# Side-chain substitutions in a minibinder against a flavodoxin-like domain

The starting design was a three-helix minibinder of 82 residues, placed against a mostly acidic, loop-rich face of a flavodoxin-like domain-containing protein from Verrucomicrobiales. All structures and binding changes reported here were predicted by a model, and none was measured.

Target sequence: MRINDSILILYASQTGTAEDLAKDTEEQLVELGYIVRCLDCYDTNPTFLREHKTCILIASTWADGDPPDDAETFYNDLENNKNLDLSHLRFAVFGLGDSAYEQFNECGKNFDRMLKERGGSRILPRVDCDVDMDAPFDQWVKNLTKRLAIDIVGHC

Starting binder sequence: RGWAGLTPEEREARMARDRRNYQALAPKYREYKAALAGYEENGDLEALIEANEAYLRAYEEVGDDRNYDIALHKLDPLLRRR

Backbone model:
């Protein structure tokens, strides 16, 4: 199996906010010299995770705790492929939700659990972000860049 | 761009829009999911088509062009099965 050294950013976005944050993250990592591939979950599938060492997943939660409409297939395929081996994968999940509704951040929580259950290793704790996201997101990106510098020193 | 580039007023308007859209879309999404489960269990294609069309109309009404297109991609194969 070939493992790509680029950082994979995946987003699952219902209203565009998770997409915007993913692209902001991509820009910041590229500015720091990382090679980054940023994809909508709609445009890929879970077996693609085997091709990368590092995955950053930014996901919002839709009605009843379900994934965004365009991430439904990716989410279900990951859930159903219980034998997918992700033991090579390092990952971080940033979840978006609204605590005014039930199943707060359920999609992000489930993604985080599924990646861990398949052998992945967290490089940051999952974030369960509410609607007031500026400070949590800024801090999360700072934490992410510090962690990546420790984990992939020598790639640049 | 994105969220970080918005004024406080723009952020508030975007949040209000997202909550309004959620209120309009979530009931139709729930009906669609129920119809999908019914179709998988007993083959009621017409109920699934009807629920999918209602969800599609809700996306059109709120002006969400991208998710309208995704919903349309889900609807088209169902119409061909009819």

Residues below belong to the binder unless assigned to the target. Trp3, in the N-terminal loop, rested on target Thr17, Leu21 and Met133. Helix 1 laid Tyr22, Leu25 and Tyr29 against target Trp62, while Tyr55 and Tyr59 of helix 2 hydrogen-bonded to target Asp69. Basic residues in helices 1 and 3 paired with surrounding target carboxylates.

## 1. p.Gly2Ser and p.Glu40Lys

Gly2 only grazed target Asp20, and Glu40, in helix 1, had no stable contact. The pair was predicted to be beneficial and was carried forward. Ser2 hydrogen-bonded to target Asp20, while Lys40 stayed clear of the interface. Either the added hydroxyl or a more positive charge near this acidic target may have helped.

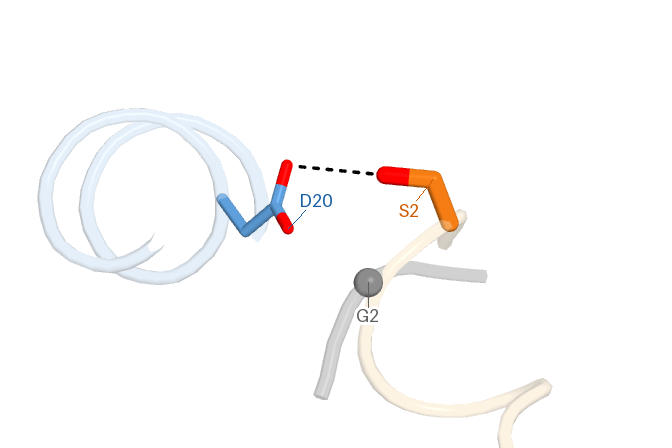
The p.Gly2Ser substitution beside target Asp20, with the old residue in gray, the new in orange and the target in blue. Each close-up shows one of several predicted models, with close polar atoms joined by dashes; the description keeps to bonds found in a majority of the models.

## 2. p.Arg19Lys, p.Arg30His and p.Lys74Phe

Arg19, Arg30 and Lys74 formed salt bridges with target Asp98, Asp64 and Glu72, respectively. Replacing them was predicted to be strongly deleterious. The pose shifted, and of the three only His30 held its partner, through a hydrogen bond. Losing three ion pairs probably accounted for the result.

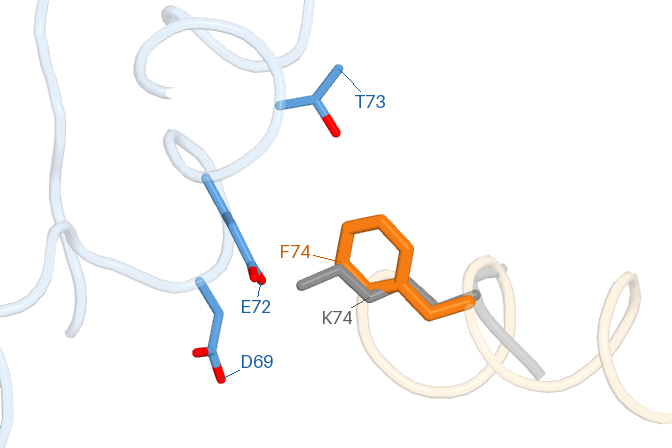
The p.Lys74Phe substitution with target Asp69, Glu72 and Thr73.

## 3. p.Tyr32Phe, p.Tyr55Ile and p.Ile70Leu

Tyr32 hydrogen-bonded to target Glu72, and Tyr55 to target Trp62 and Asp69. Ile70, in helix 3, lay against target Tyr42, Asp69 and Asp70. This candidate was predicted to be strongly deleterious. It could not be placed reliably, perhaps because two hydroxyls disappeared as the packing changed.

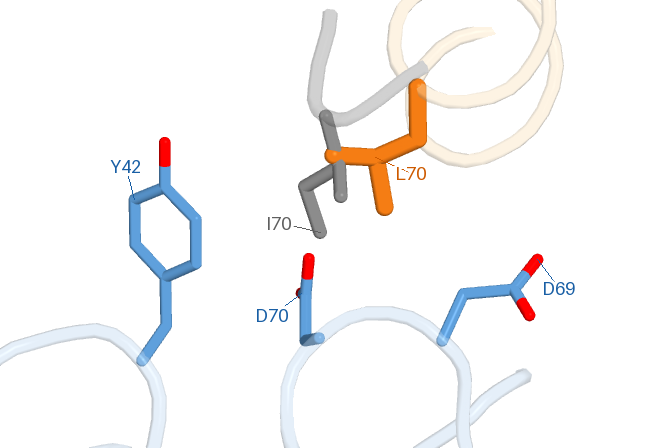
The p.Ile70Leu substitution with target Tyr42, Asp69 and Asp70.

## 4. p.Tyr32Leu and p.Tyr59Trp

Tyr32 bonded to target Glu72, and Tyr59 to target Gln14 and Asp69. The predicted effect was neutral, and neither substitution was kept. Leu32 lost contact, whereas Trp59 packed against target Gln14 and Trp62, possibly compensating for the missing hydrogen bonds.

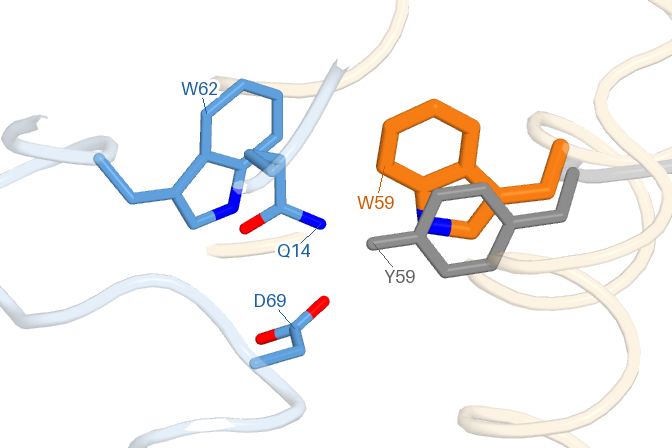
The p.Tyr59Trp substitution with target Gln14, Trp62 and Asp69.

## 5. p.Ser2Pro, p.Tyr22Lys and p.Leu25Arg

Ser2 bonded to target Asp20, Tyr22 covered target Trp62, Ala63 and Tyr101, and Leu25 also touched target Trp62. The combination was predicted to be strongly deleterious. No dependable pose emerged; two charged side chains were probably a poor match for this aromatic patch.

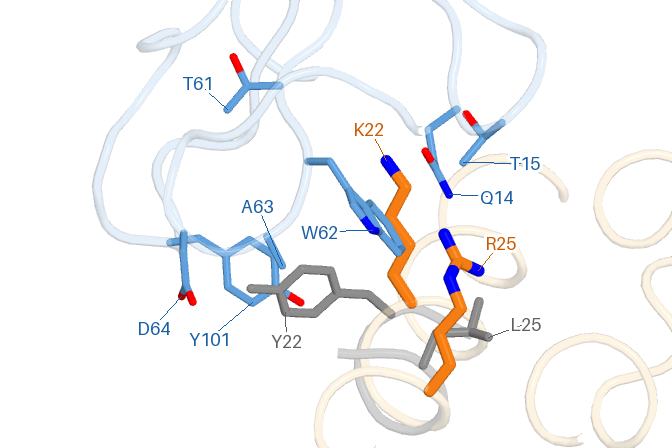
The p.Tyr22Lys and p.Leu25Arg substitutions, overlaid on the earlier pose, near target Trp62, Ala63 and Tyr101.

## 6. p.Arg1Asn, p.Asp64Ser and p.Asn67Phe

Arg1 paired with target Asp24, the binder's loop residue Asp64 brushed target Gln14, and Asn67 bonded to that glutamine's backbone. These substitutions were predicted to be neutral and were not adopted. Asn1 hydrogen-bonded to target Asp24, while Ser64 and Phe67 made no lasting contact. Arg66 took up the backbone bond, which may have cushioned its loss.

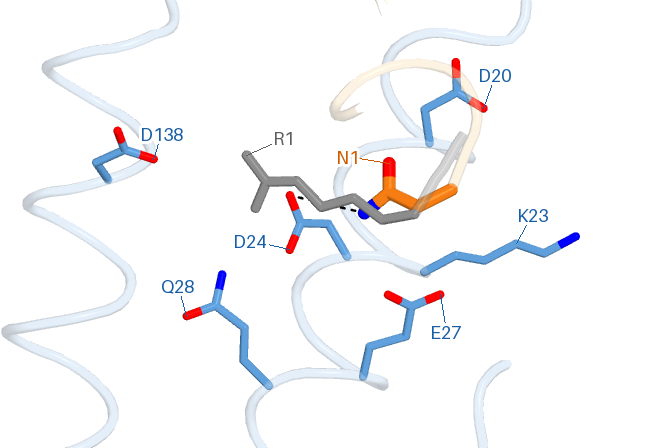
The p.Arg1Asn substitution near target Asp20, Asp24 and Glu27.

## 7. p.Lys33Arg and p.Tyr55Leu

Lys33 formed a salt bridge with target Asp66, and Tyr55 linked target Trp62 and Asp69. The prediction was strongly deleterious, with no reliable placement. Because arginine preserved the charge, the likelier cause was Leu55, which could not reproduce tyrosine's hydrogen bonds.

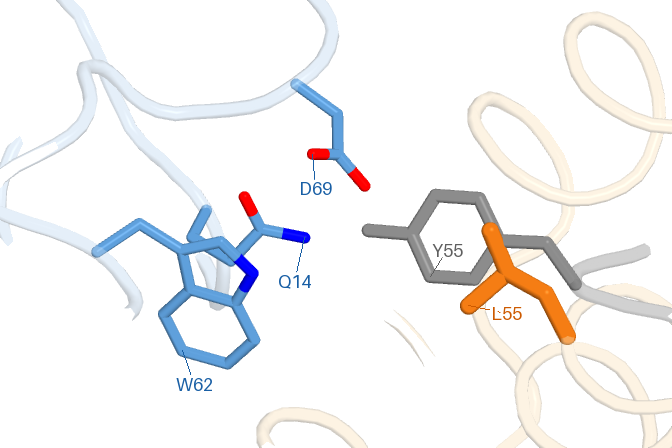
The p.Tyr55Leu substitution with target Gln14, Trp62 and Asp69.

## 8. p.Tyr22Ile, p.Tyr55Thr and p.Tyr59Gln

All three tyrosines met the target around Trp62 and Asp69. Their joint replacement was predicted to be strongly deleterious. The pose was uncertain, suggesting that smaller side chains, even polar ones, could not span the same surface.

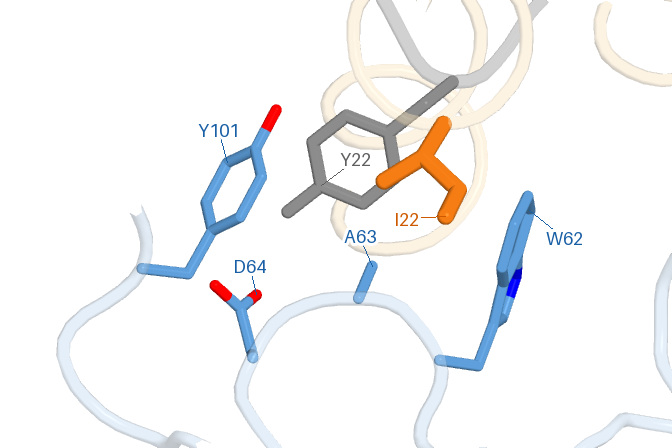
The p.Tyr22Ile substitution with target Trp62, Ala63, Asp64 and Tyr101.

## 9. p.Asp18Tyr, p.Leu25Pro and p.Tyr32Trp

Along helix 1, Asp18 touched target Thr15, Leu25 touched target Trp62, and Tyr32 bonded to target Glu72. The set was predicted to be strongly deleterious. Tyr18 spread across target Thr15 to Thr17 and Asp20, Pro25 retained its contact, and Trp32 had none. Proline, lacking a backbone NH, may have strained the helix.

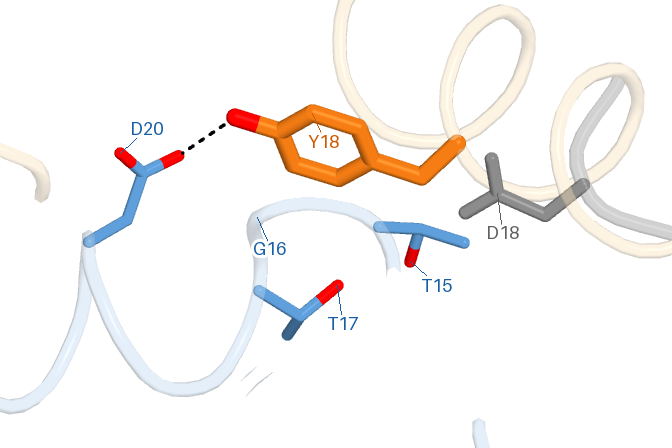
The p.Asp18Tyr substitution with target Thr15, Gly16, Thr17 and Asp20.

## 10. p.Tyr22Gln and p.Ile70Val

Tyr22 packed against target Trp62, Ala63 and Tyr101, and Ile70 against target Tyr42, Asp69 and Asp70. A strongly deleterious effect was predicted. Gln22 no longer reached target Ala63, nor Val70 target Asp69. Either loss could have loosened the fit.

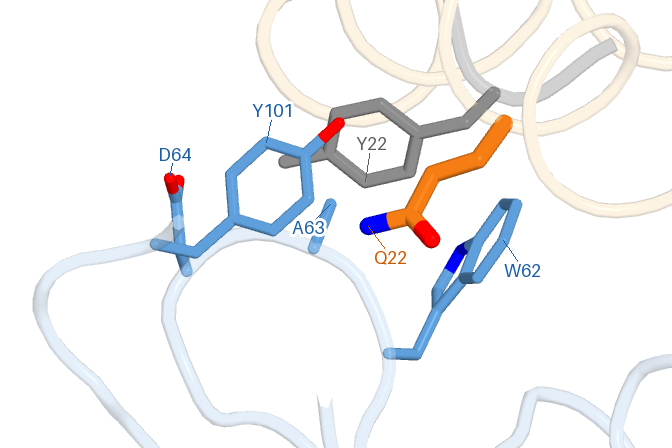
The p.Tyr22Gln substitution with target Trp62, Ala63, Asp64 and Tyr101.

## 11. p.Ser2Asp, p.Arg14Ala and p.Arg19Glu

Ser2 and Arg14 both engaged target Asp20, while Arg19 paired with target Asp98. This candidate was predicted to be strongly deleterious. It adopted a different pose without those interactions, plausibly because two positive charges were removed and two negative ones added opposite an acidic surface.

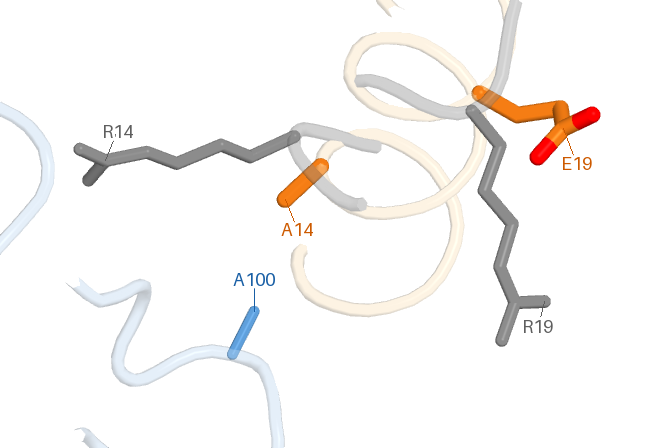
The p.Arg14Ala and p.Arg19Glu substitutions with target Ala100, the earlier binder overlaid on the new pose.

## 12. p.Arg14Lys and p.Ile70Pro

Arg14 held target Asp20, and Ile70 sat against target Tyr42, Asp69 and Asp70. The pair was predicted to be strongly deleterious. Lys14 bonded to the backbone of target Thr15 instead, and Pro70 lost contact. Proline may also have distorted helix 3, since Arg66 let go of target Asp40.

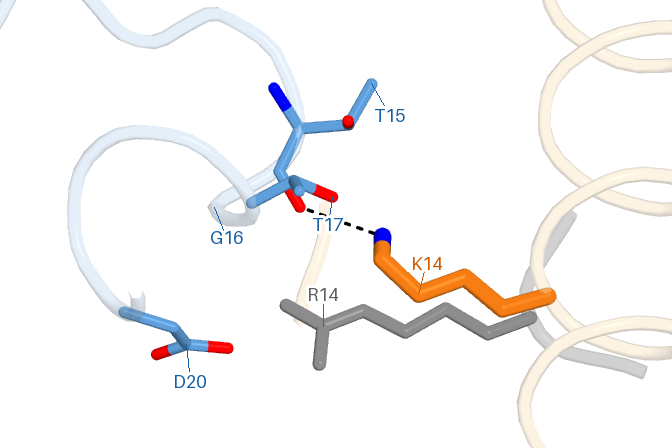
The p.Arg14Lys substitution with target Thr15, Gly16, Thr17 and Asp20.

## 13. p.Ala4Ser, p.Met15Leu and p.Lys74Arg

Ala4 had no stable contact, Met15 touched target Val131, and Lys74 engaged target Glu72 and the backbone of target Asp69. Predicted to be beneficial, this candidate became the best design so far. Ser4 skimmed target Asp24, Leu15 kept the valine contact, and Arg74 formed salt bridges with both acids. Its broad guanidinium group offered a plausible explanation, although its contribution was not isolated.

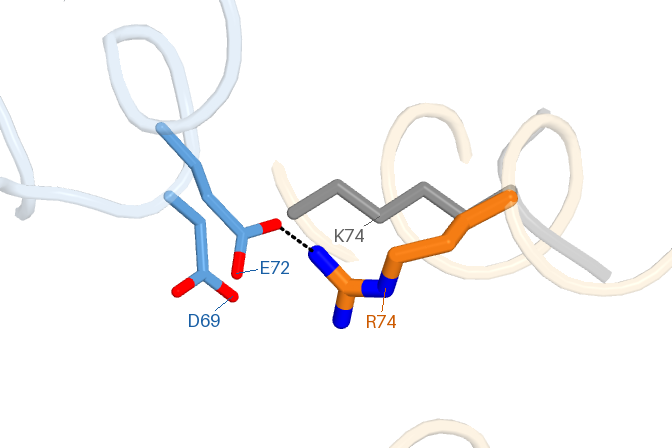
The p.Lys74Arg substitution with target Asp69 and Glu72.

## 14. p.Arg14Lys, p.Tyr55Trp and p.Ile70Gln

Arg14 paired with target Asp20, Tyr55 bonded to target Trp62 and Asp69, and Ile70 packed nearby. The predicted outcome was strongly deleterious. Lys14 turned toward target Thr15 and Thr17, Trp55 touched target Asp69 without hydrogen bonding, and Gln70 retained only target Asp70. Ring size apparently did not make up for the missing hydroxyl, though all three losses could have mattered.

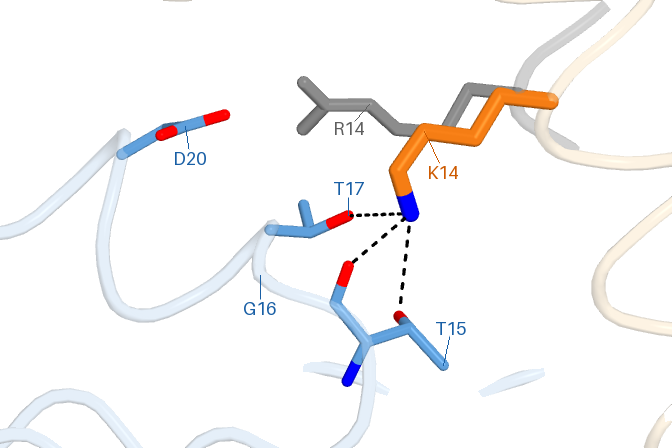
The p.Arg14Lys substitution beside target Thr15, Thr17 and Asp20.

## 15. p.Arg66Lys and p.Pro77Asp

In helix 3, Arg66 paired with target Asp40, while Pro77 had no steady partner. The change was predicted to be neutral and was not retained. Lys66 reached target Glu19, Asp40 and Asp70, and Asp77 remained free. Lost contacts from Ile70 and Arg74 to target Asp69 may have offset the gain.

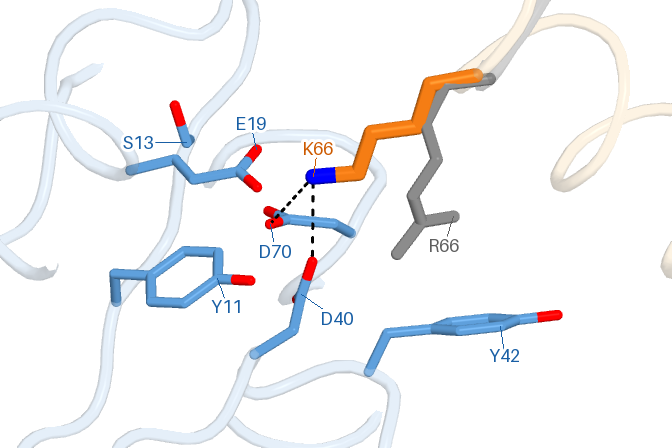
The p.Arg66Lys substitution near target Glu19, Asp40 and Asp70.

## 16. p.Asn67Leu and p.Arg74Lys

Asn67 bonded to the backbone of target Gln14, and Arg74 bridged target Asp69 and Glu72. Together the substitutions were predicted to be strongly deleterious. Leu67 merely packed against the glutamine, but Lys74 kept both salt bridges. Since candidate 6 had tolerated losing Asn67, the contacts did not readily explain so large a decline.

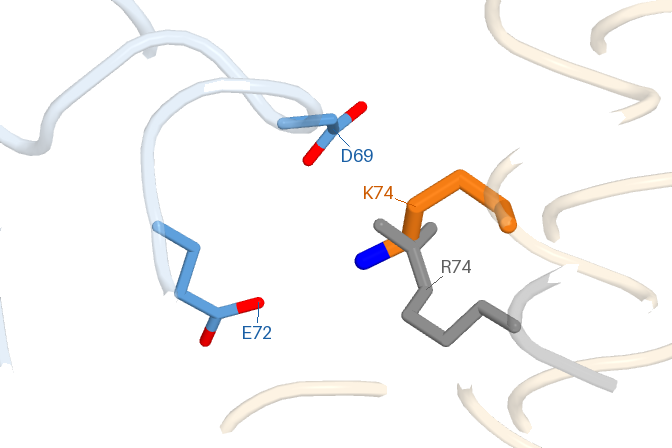
The p.Arg74Lys substitution with target Asp69 and Glu72, the earlier binder overlaid on the new pose.

## 17. p.Arg11Lys and p.Tyr29His

Arg11 paired with target Asp134. Tyr29 lay on target Trp62, Ala63 and Asp66, hydrogen-bonding to the last. This pair was predicted to be beneficial and joined the best design so far. Both new residues preserved those contacts, and Ser2 and the Ser4 backbone gained hydrogen bonds to target Asp24. A subtle reseating of the binder may have been responsible.

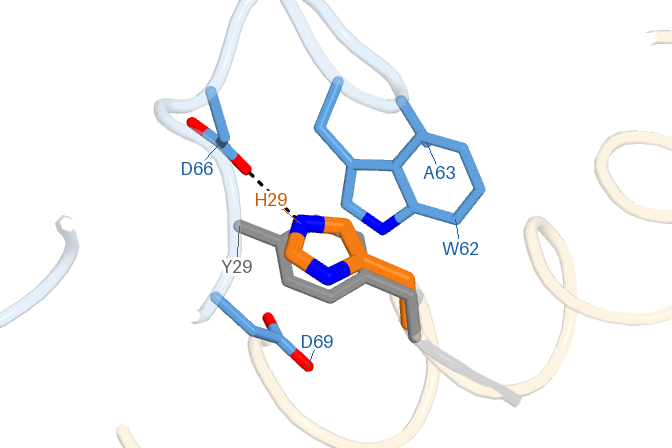
The p.Tyr29His substitution with target Trp62, Ala63, Asp66 and Asp69.

## 18. p.Arg19Gln and p.Tyr22Trp

Arg19 paired with target Asp98, beside Tyr22 on the aromatic patch. The candidate was predicted to be deleterious. Trp22 kept the same partners, whereas Gln19 exchanged the salt bridge for a hydrogen bond to target Tyr101, making the lost charge the likelier cause.

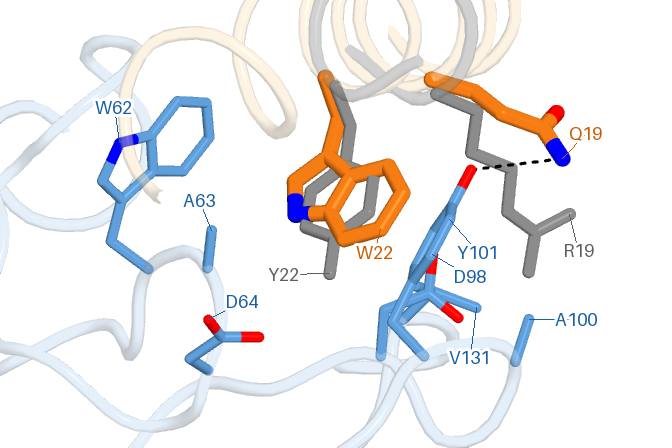
The p.Tyr22Trp and p.Arg19Gln substitutions near target Trp62, Asp98 and Tyr101.

## 19. p.Tyr22Gln and p.Lys33Arg

Tyr22 covered target Trp62, Ala63 and Tyr101, and Lys33 now only skirted target Asp66 and Glu72. The pair was predicted to be neutral and was not kept. Gln22 lost target Ala63, while Arg33 formed salt bridges with both acids. Either these compensated, or Val70 had caused much of candidate 10's decline.

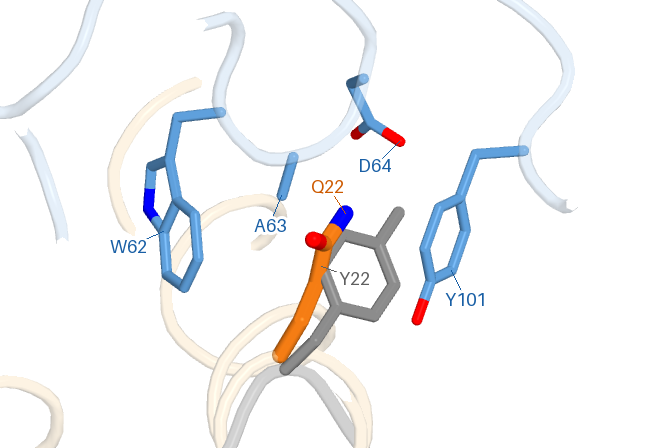
The p.Tyr22Gln substitution beside target Trp62, Ala63 and Tyr101.

## The final design and what the target favored

Candidate 17 was the best overall, with a confidently modelled interface and predicted binding far better than at the start. It carried p.Gly2Ser, p.Ala4Ser, p.Arg11Lys, p.Met15Leu, p.Tyr29His, p.Glu40Lys and p.Lys74Arg.

Final binder sequence: RSWSGLTPEEKEARLARDRRNYQALAPKHREYKAALAGYKENGDLEALIEANEAYLRAYEEVGDDRNYDIALHRLDPLLRRR

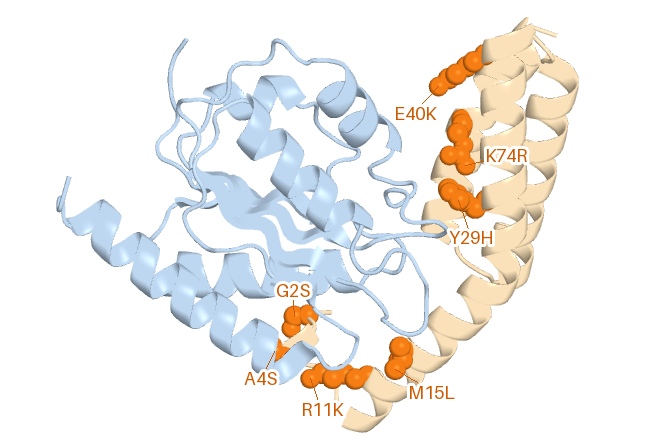
The final complex, with the target in pale blue, the binder in pale orange and the substituted side chains as orange spheres.

Because substitutions came in groups, preferences at single positions remained inferences. The predictions favored Tyr55, whose hydroxyl could link target Trp62 and Asp69, and Ile70 against target Tyr42, Asp69 and Asp70. Every candidate replacing either fared much worse. Around target Trp62 they favored Tyr22, Leu25 and a hydrogen-bonding ring such as His29, although Gln22 was tolerated alongside Arg33. Trp3, never varied, and Leu15 supplied further nonpolar packing, and serines in the N-terminal loop suited target Asp24.

The target's acids were best met by positive side chains: Arg14 at Asp20, Arg19 at Asp98, Arg30 at Asp64, and Arg74 at Asp69 and Glu72. Lysine or arginine served at positions 11 and 66, and positions 1, 32 and 59 tolerated some change. The predictions argued against prolines within the contacting helices, charges on the aromatic patch, acids facing the target's carboxylates, and assuming that lysine could always stand in for arginine.